# Fitting a minibinder to leucyl/phenylalanyl-tRNA–protein transferase

The target was bacterial leucyl/phenylalanyl-tRNA–protein transferase, an enzyme that tags proteins for degradation by adding an amino acid to their N-terminus.

Target sequence: MRLTPELLLRAYALGIFPMAESRDDPEVHWIDPELRGILPLDQFHLPRKLKRLIRQGRFRVTCNRDFPGVIRACAERRDSRPETWINETIEQLYSELHRMGFAHSVETWLDDPDGGPPRLVGGLYGVALGSAFFGESMFSHERDASKVALAFLVFLLRKGGFQLLDTQFTTPHLRQFGAVDVPRDHYKALLSRSLMASAVLPEGLTAEELAAALDGLPGEG

The site combined the target's N-terminal helix, a helix and turn around residues 98–102, strand residues near L129 and a stretch around M196. The binder was a 65-residue minibinder.

Starting sequence: MSDLQFLRIILQNALIQVRSNESDNEYLKEFAERLLDEAKSYGDDSGMAEMLEEIIEKIEEILEE

Predicted starting complex, target first:
């Protein structure tokens, strides 16, 4: 089956998602799992070490600045995980969705101490539809870079009025931030409500907004 | 979810993107035109084609500015 922007958006709206059989196979399988991973935006947990790292400003974070760089880095990150198999066809599809305003990226950068161009060291991308955000993949070339991107995504989603952050599945990595599995029927009820509301992913956070978001988080776990 | 609800959700998102000027409006217009053709193929008289035409007109207005 050929995957088109229309088919993919329709699948997300139905609560299903594609997974490739292998990295070289353009065929996908549609997954409707009994347990679906989400990250509750009002129960996001950020460890003290990471909160301090963000306050120190080691990483600069942007949104939608280098979507091609983010998705390519995610595609080259072919470790042991088949959660998504990002081939050239998938990259092209999500790049099209990005140009249409449905797919977004969050980038983490390290500044060059000598004033050269900053280096892309982590990031994530996903799809926004209604007030739901479907997290697709992330990568990290420096320790904690993807975790910083995830924290910024959560802050942007909260600022933008989003109700649902979908992670497909949970992992031990995501559970440290408050990700949970919910039953399929519960997930589809959340999704239906989220799709009927509108939200806009903001272009970024001011320094005051970031500080307020960090101060408003529950204690560390 | 019905086909009409899906198209309405997409139209609402398209309006947001056009007004935000954060998308490639030409690609979004082409996508909206494909959705219009799909709506017409259903023989639908619910006003969906009119809604899609309004989005296309809004995109054209923004591109002229």
């Amino acid at each position: 089956m050929r995957l088109t922007p229309e088919l993919l958006l329709r699948a997300y709206a139905l609560g299903i998602f594609p997974m490739a059989e292998s990295r070289d196979d353009p065929e996908v399988h549609w997954i409707d799992p009994e347990l679906r991973g989400i990250l509750p935006l009002d129960q996001f947990h950020l460890p003290r070490k990471l909160k301090r790292l963000i306050r120190q400003g080691r990483f600069r974070v942007t949104c939608n600045r280098d979507f091609p760089g983010v998705i390519r880095a995610c595609a080259e990150r072919r470790d042991s995980r088949p959660e998504t198999w990002i081939n050239e066809t998938i990259e092209q599809l999500y790049s099209e969705l990005h140009r249409m305003g449905f797919a977004h990226s969050v980038e983490t950068w390290l500044d060059d101490p000598d004033g050269g161009p900053p280096r892309l060291v982590g990031g994530l991308y996903g799809v926004a539809l209604g007030s739901a955000f479907f997290g697709e993949s992330m990568f990290s070339h420096e320790r904690d870079a993807s975790k910083v991107a995830l924290a910024f995504l959560v802050f942007l989603l909260r600022k933008g009025g989003f109700q649902l952050l979908d992670t497909q599945f949970t992992t031990p990595h995501l559970r440290q931030f408050g990700a949970v599995d919910v039953p399929r029927d519960h997930y589809k009820a959340l999704l239906s409500r989220s799709l009927m509301a509108s939200a806009v992913l903001p272009e970024g956070l001011t320094a005051e907004e970031l500080a307020a978001a960090l101060d408003g988080l529950p204690g560390e776990g | 979810m019905s086909d009409l609800q899906f198209l309405r959700i997409i139209l609402q998102n398209a309006l947001i993107q056009v007004r935000s000027n954060e998308s490639d409006n030409e690609y979004l217009k082409e996508f909206a035109e494909r959705l219009l053709d799909e709506a017409k193929s259903y023989g639908d008289d619910s006003g969906m084609a009119e809604m899609l035409e309004e989005i296309i007109e809004k995109i054209e207005e923004i591109l002229e500015e």

Every structure here was a computer model, and every effect on binding was predicted from those models rather than measured. Each mutant was made from the best design so far, the incumbent, and compared with it. The starting design had no reliable pose on the target.

## The binder's loop and flanking helices

With E22→I in place, predicted binding rose. The binder now took up a defined pose, with the loop isoleucine resting against the target's N64 and G101. Glutamate is costly to withdraw from water, so a nonpolar side chain probably suited this surface better. The mutant became the incumbent.

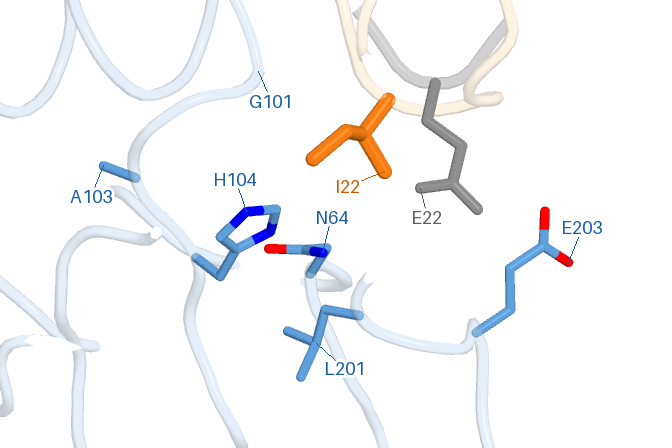
E22→I near the target's N64 and G101, with the old side chain gray, the new one orange and target residues blue. Only one of the repeated predictions is pictured each time, with dashes for its possible hydrogen bonds; the description keeps to bonds found in a majority of the models.

The predicted affinity of the S23→L mutant came out behind the incumbent's. The loop serine had only grazed the target's R99, M100 and G101, and with leucine the model no longer placed the binder reliably. Leucine may have been too bulky there.

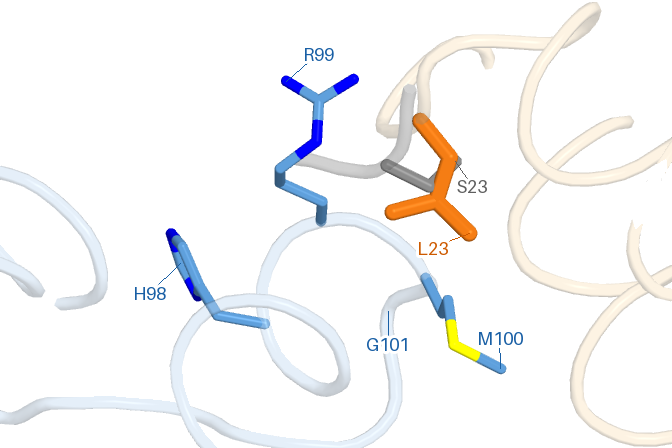
S23→L beside the target's H98, R99, M100 and G101.

For I10→M/L35→K, the expectation was weaker binding than the incumbent's. In the binder's helix 1, I10 had rested on the target's L9 and L129, while L35 in helix 2 had lain against the target's E6. Lysine might have paired with that glutamate, but the pose became uncertain. Either edit could have been responsible.

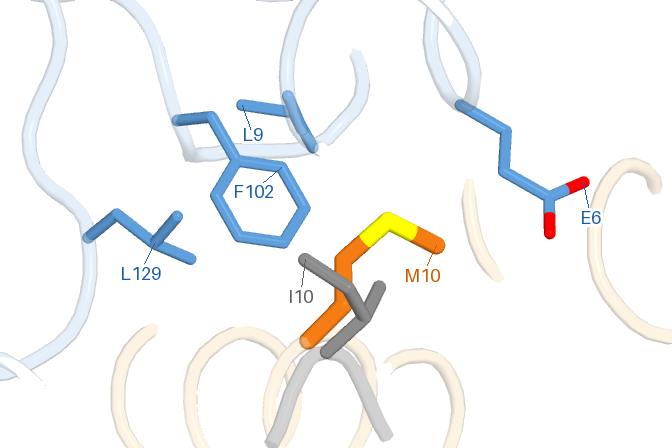
I10→M among the target's E6, L9, F102 and L129.

The predicted outcome of D24→L was a loss of binding. The loop aspartate had packed against the target's R99, forming both a salt bridge and a backbone-to-backbone hydrogen bond with it. Leucine cannot supply the charge, which may explain why no dependable pose remained.

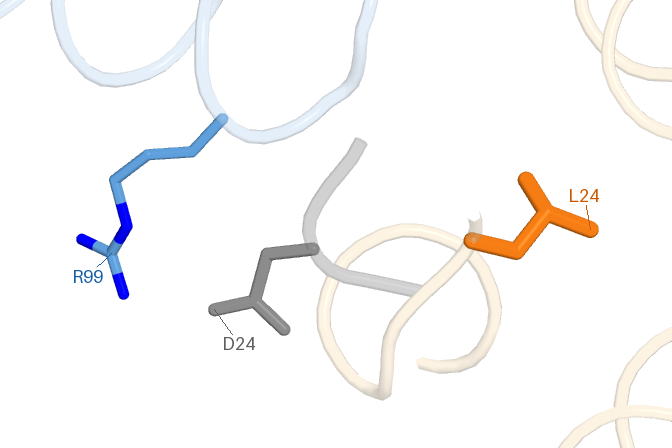
D24→L near the target's R99, with the mutant laid onto the earlier design's pose.

The S23→N/E38→M mutant was modelled as a weaker binder than the incumbent. Again there was no settled pose. Asparagine enlarged the small loop residue, and methionine removed the salt bridge from the binder's helix 2 to the target's R10. The two effects could not be separated.

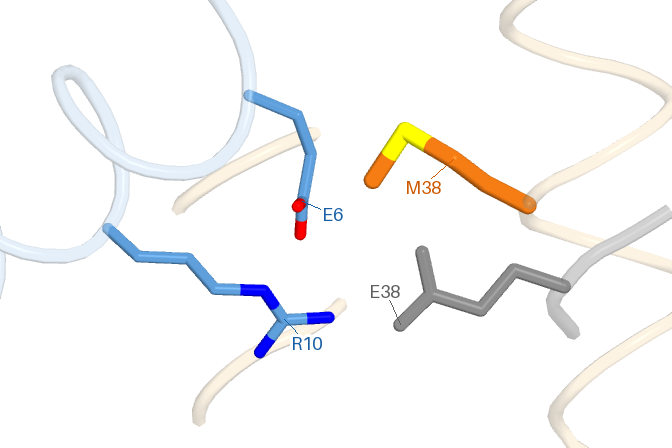
E38→M near the target's E6 and R10, with the mutant laid onto the earlier design's pose.

With I10→Y in place, predicted binding fell. Isoleucine had fitted against the target's L9 and L129, whereas tyrosine left the binder without a clear position. A large ring probably needed more room than this hydrophobic patch offered.

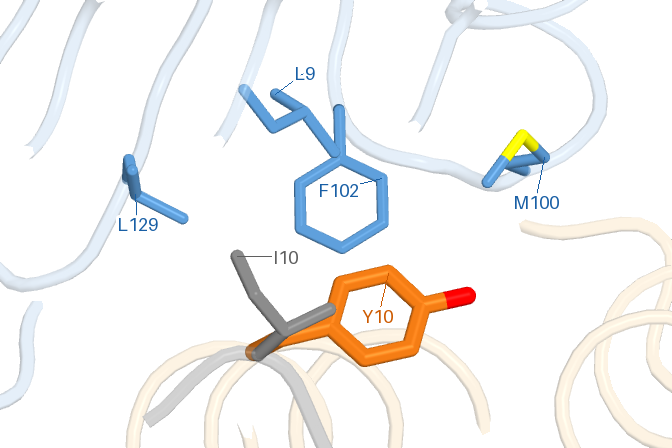
I10→Y among the target's L9, M100, F102 and L129.

## Where the two helices met the target

The predicted affinity of the Y27→V mutant came out far ahead. The helix 2 tyrosine had hydrogen-bonded to the target's E96 and packed on E96, R99 and M100, while valine touched only M100. Elsewhere, the binder's Q17 gained a hydrogen bond to the M100 backbone and packing on the target's F102, and its S23 settled against M100. The binder's N13 left F102 and its I22 left the target's N64.

The tyrosine, for all its contacts, may have kept the binder from seating well. Valine was carried forward.

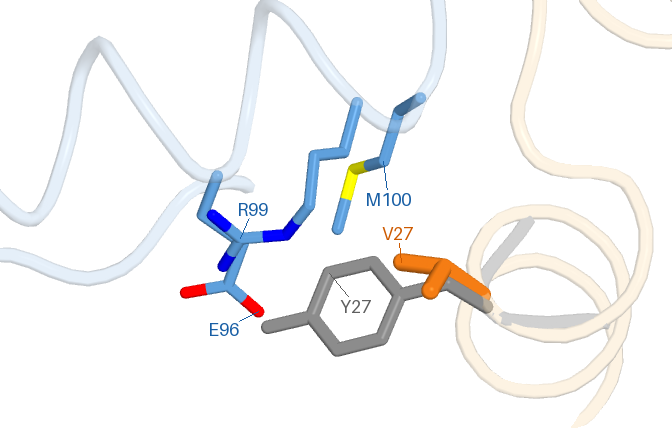
Y27→V beside the target's E96, R99 and M100.

For I16→V/L28→V, the expectation was much weaker binding. The binder's residue 16, in helix 1, still brushed the target's S198 and V200, and residue 28, in helix 2, still met M100. However, the binder's Q17 lost its hydrogen bond and its F31 came off the target's P5, though N13 regained F102. Shortening both side chains may have loosened the support for neighboring contacts.

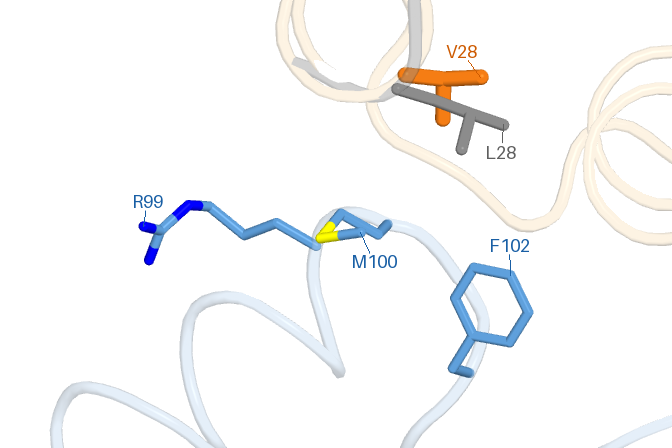
L28→V near the target's R99, M100 and F102.

The predicted outcome of I9→T/E38→L was a loss of binding. The helix 1 isoleucine had packed on the target's L129 and M196, but the smaller, more polar threonine only skimmed L195. Leucine at binder position 38 gave up the R10 salt bridge and found no lasting partner. Either loss could have mattered.

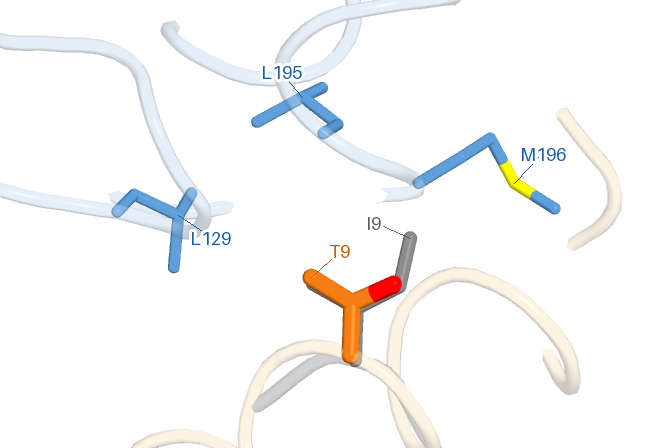
I9→T near the target's L129, L195 and M196.

The Q5→L/L35→H mutant was modelled as a far weaker binder. The new helix 1 leucine packed on the target's M196, which glutamine had hardly reached, and histidine stayed against the target's E6. Yet the binder's I10 lost the target's L9 and L129, and its Q17 lost the hydrogen bond to M100. The damage seemed to come from a wider shift, which the edited residues' own contacts did not explain.

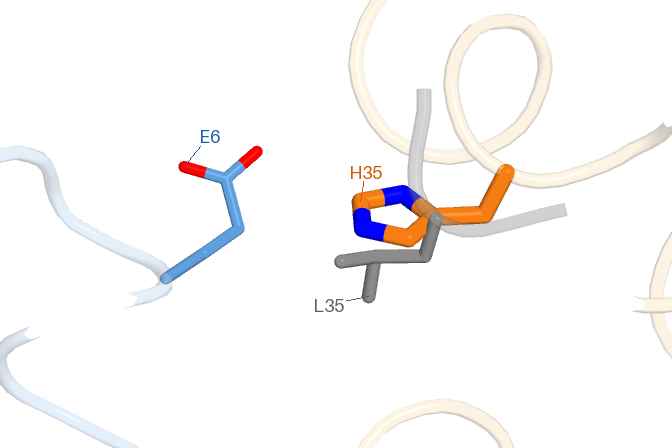
L35→H beside the target's E6.

## Along the face of helix 1

With I10→V/Q12→R in place, predicted binding rose. Valine kept isoleucine's contacts with the target's L9 and F102 but gave up L129, and the binder's N13 returned to F102. Neither glutamine nor arginine at position 12 held a steady target contact. A compact residue 10 would fit the earlier results with methionine and tyrosine, although valine was never tested alone. Both edits joined the incumbent.

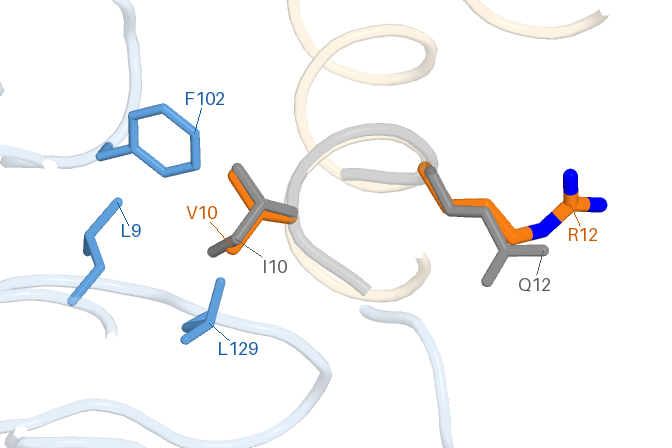
I10→V/Q12→R, with the target's L9, F102 and L129.

The predicted affinity of the L7→Y/Q17→N mutant came out ahead. Leucine had scarcely reached the target's R10, whereas tyrosine hydrogen-bonded to both E6 and R10. The shorter asparagine gave up packing on F102 but bonded to the target's backbone at G101 as well as M100. The binder's F6 also gained the target's E6, and its I22 gained G101.

Both edits plausibly helped, and both were kept. The binder's E38 lost its salt bridge along the way, suggesting that this pairing was dispensable.

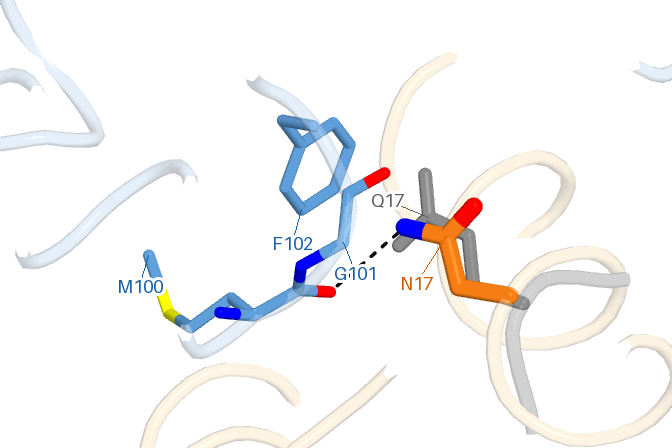
Q17→N beside the target's M100, G101 and F102.

For Y7→R/S23→A/L35→R, the expectation was weaker binding. Arginine 35 formed a salt bridge with the target's E6, and alanine 23 stayed on M100. But arginine 7 lost tyrosine's hydrogen bonds and brought a positive charge toward the target's R10. The binder's F31 also left the target's L9 and F102, and its V27 moved from M100 to R99. The new salt bridge apparently could not offset these changes.

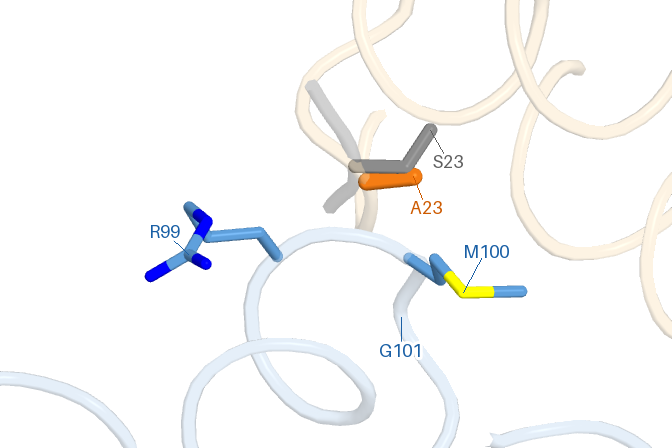
S23→A near the target's R99, M100 and G101.

The predicted outcome of R12→Y/N13→Q/S23→T was a gain in binding. Tyrosine only brushed the target's S198. Glutamine kept asparagine's packing on F102 and L129 and its hydrogen bond to the G130 backbone, while threonine remained on M100. The binder's I22 added contacts with the target's N64 and H98, hinting at a better-seated loop. No single edit could claim the credit, and all three were carried forward.

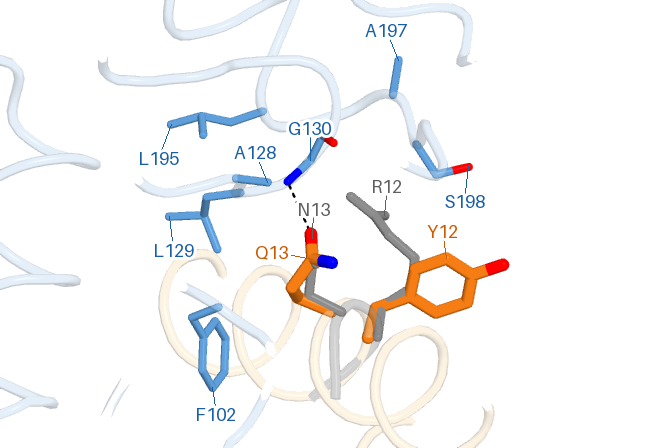
N13→Q and R12→Y, with the target's F102, L129, G130 and S198.

## Around the site and near the target's G130

The G47→E mutant was modelled as neither a stronger nor a weaker binder. This loop position made no steady target contact with either residue, so the added charge probably had nothing to act on. The incumbent kept its glycine.

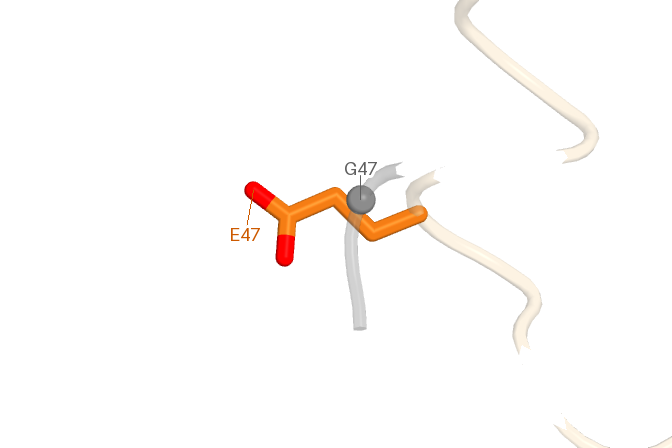
G47→E, with no target residue close enough to draw.

With Q13→W/I22→N in place, predicted binding fell sharply. Tryptophan kept the target's F102 and L129 and reached A128 and F162, but lost the hydrogen bond to G130. Asparagine 22 made only glancing contacts where isoleucine had packed. The binder's Y7 lost its bond to the target's E6 and its I9 left M196, although the E38 salt bridge returned. Extra bulk at 13 and polarity at 22 were both plausible causes.

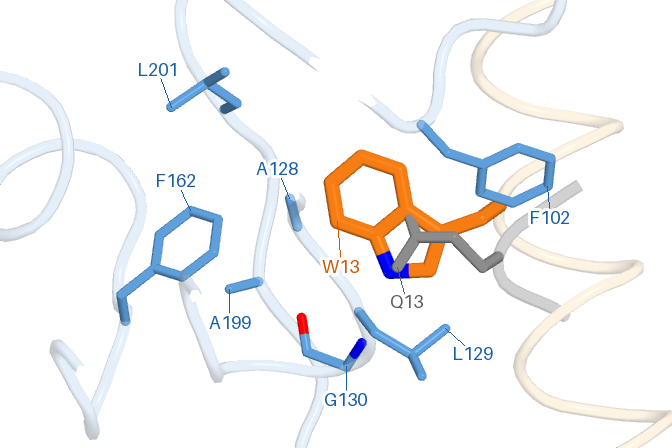
Q13→W among the target's F102, A128, L129, G130 and F162.

The predicted affinity of the I16→A mutant came out behind. Isoleucine had lightly touched the target's S198, A199 and V200, and alanine held none of these. The binder's F6 and Y7 lost their contacts with the target's E6, while its R34 picked up a salt bridge there. As the earlier valine mutant hinted, bulk at 16 may have helped position helix 1.

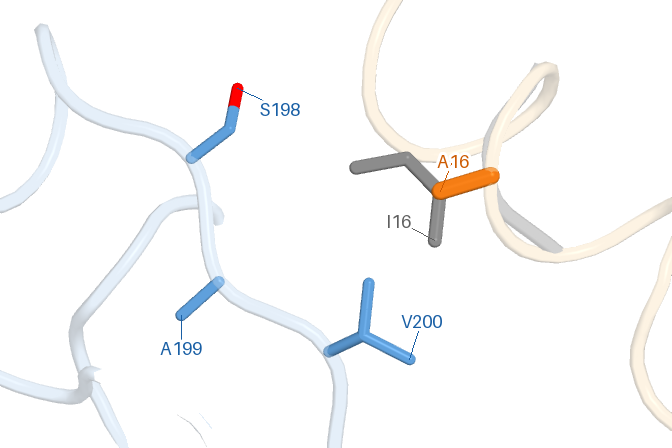
I16→A near the target's S198, A199 and V200.

## The assembled interface

The best design overall was the incumbent established by R12→Y/N13→Q/S23→T. Relative to the start, it carried L7→Y/I10→V/Q12→Y/N13→Q/Q17→N/E22→I/S23→T/Y27→V. It had a confident modelled interface and far better predicted binding.

Final sequence: MSDLQFYRIVLYQALINVRSNITDNEVLKEFAERLLDEAKSYGDDSGMAEMLEEIIEKIEEILEE

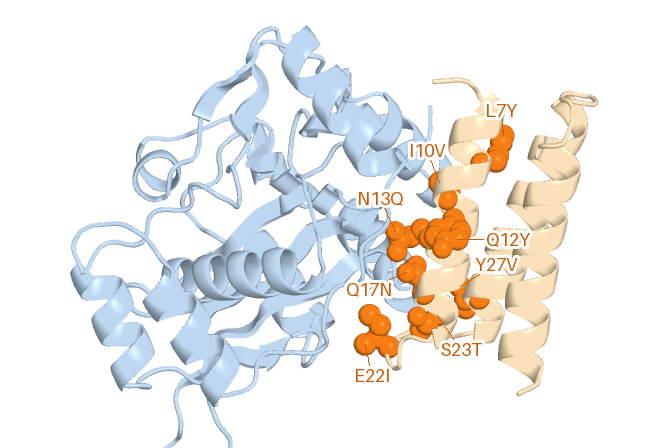
The final complex, with the target pale blue, the binder pale orange and side chains that differ from the start as orange spheres.

The predictions favored a close-fitting nonpolar center. The binder's F6, I9, V10 and F31 covered the patch around the target's L9, F102, L129 and M196, while V27 and L28 met M100. The clearest single-edit evidence supported isoleucine over glutamate at 22, valine over tyrosine at 27, and keeping D24 and I16.

Around that center, the favored designs placed polar groups against specific target partners: Y7 with E6 and R10, Q13 with the G130 backbone, N17 with the M100 and G101 backbone, and D24 with R99. Small serine or threonine suited position 23. Much of this evidence came from combined edits, so individual contributions remained uncertain.

The predictions argued against bulky residues at binder positions 10, 23 and 27 and, more tentatively, against tryptophan at 13, smaller residues at 9 or 28, and replacing L35 with lysine, histidine or arginine. They favored side chains that let the whole binder sit well, even when a larger one made more contacts of its own.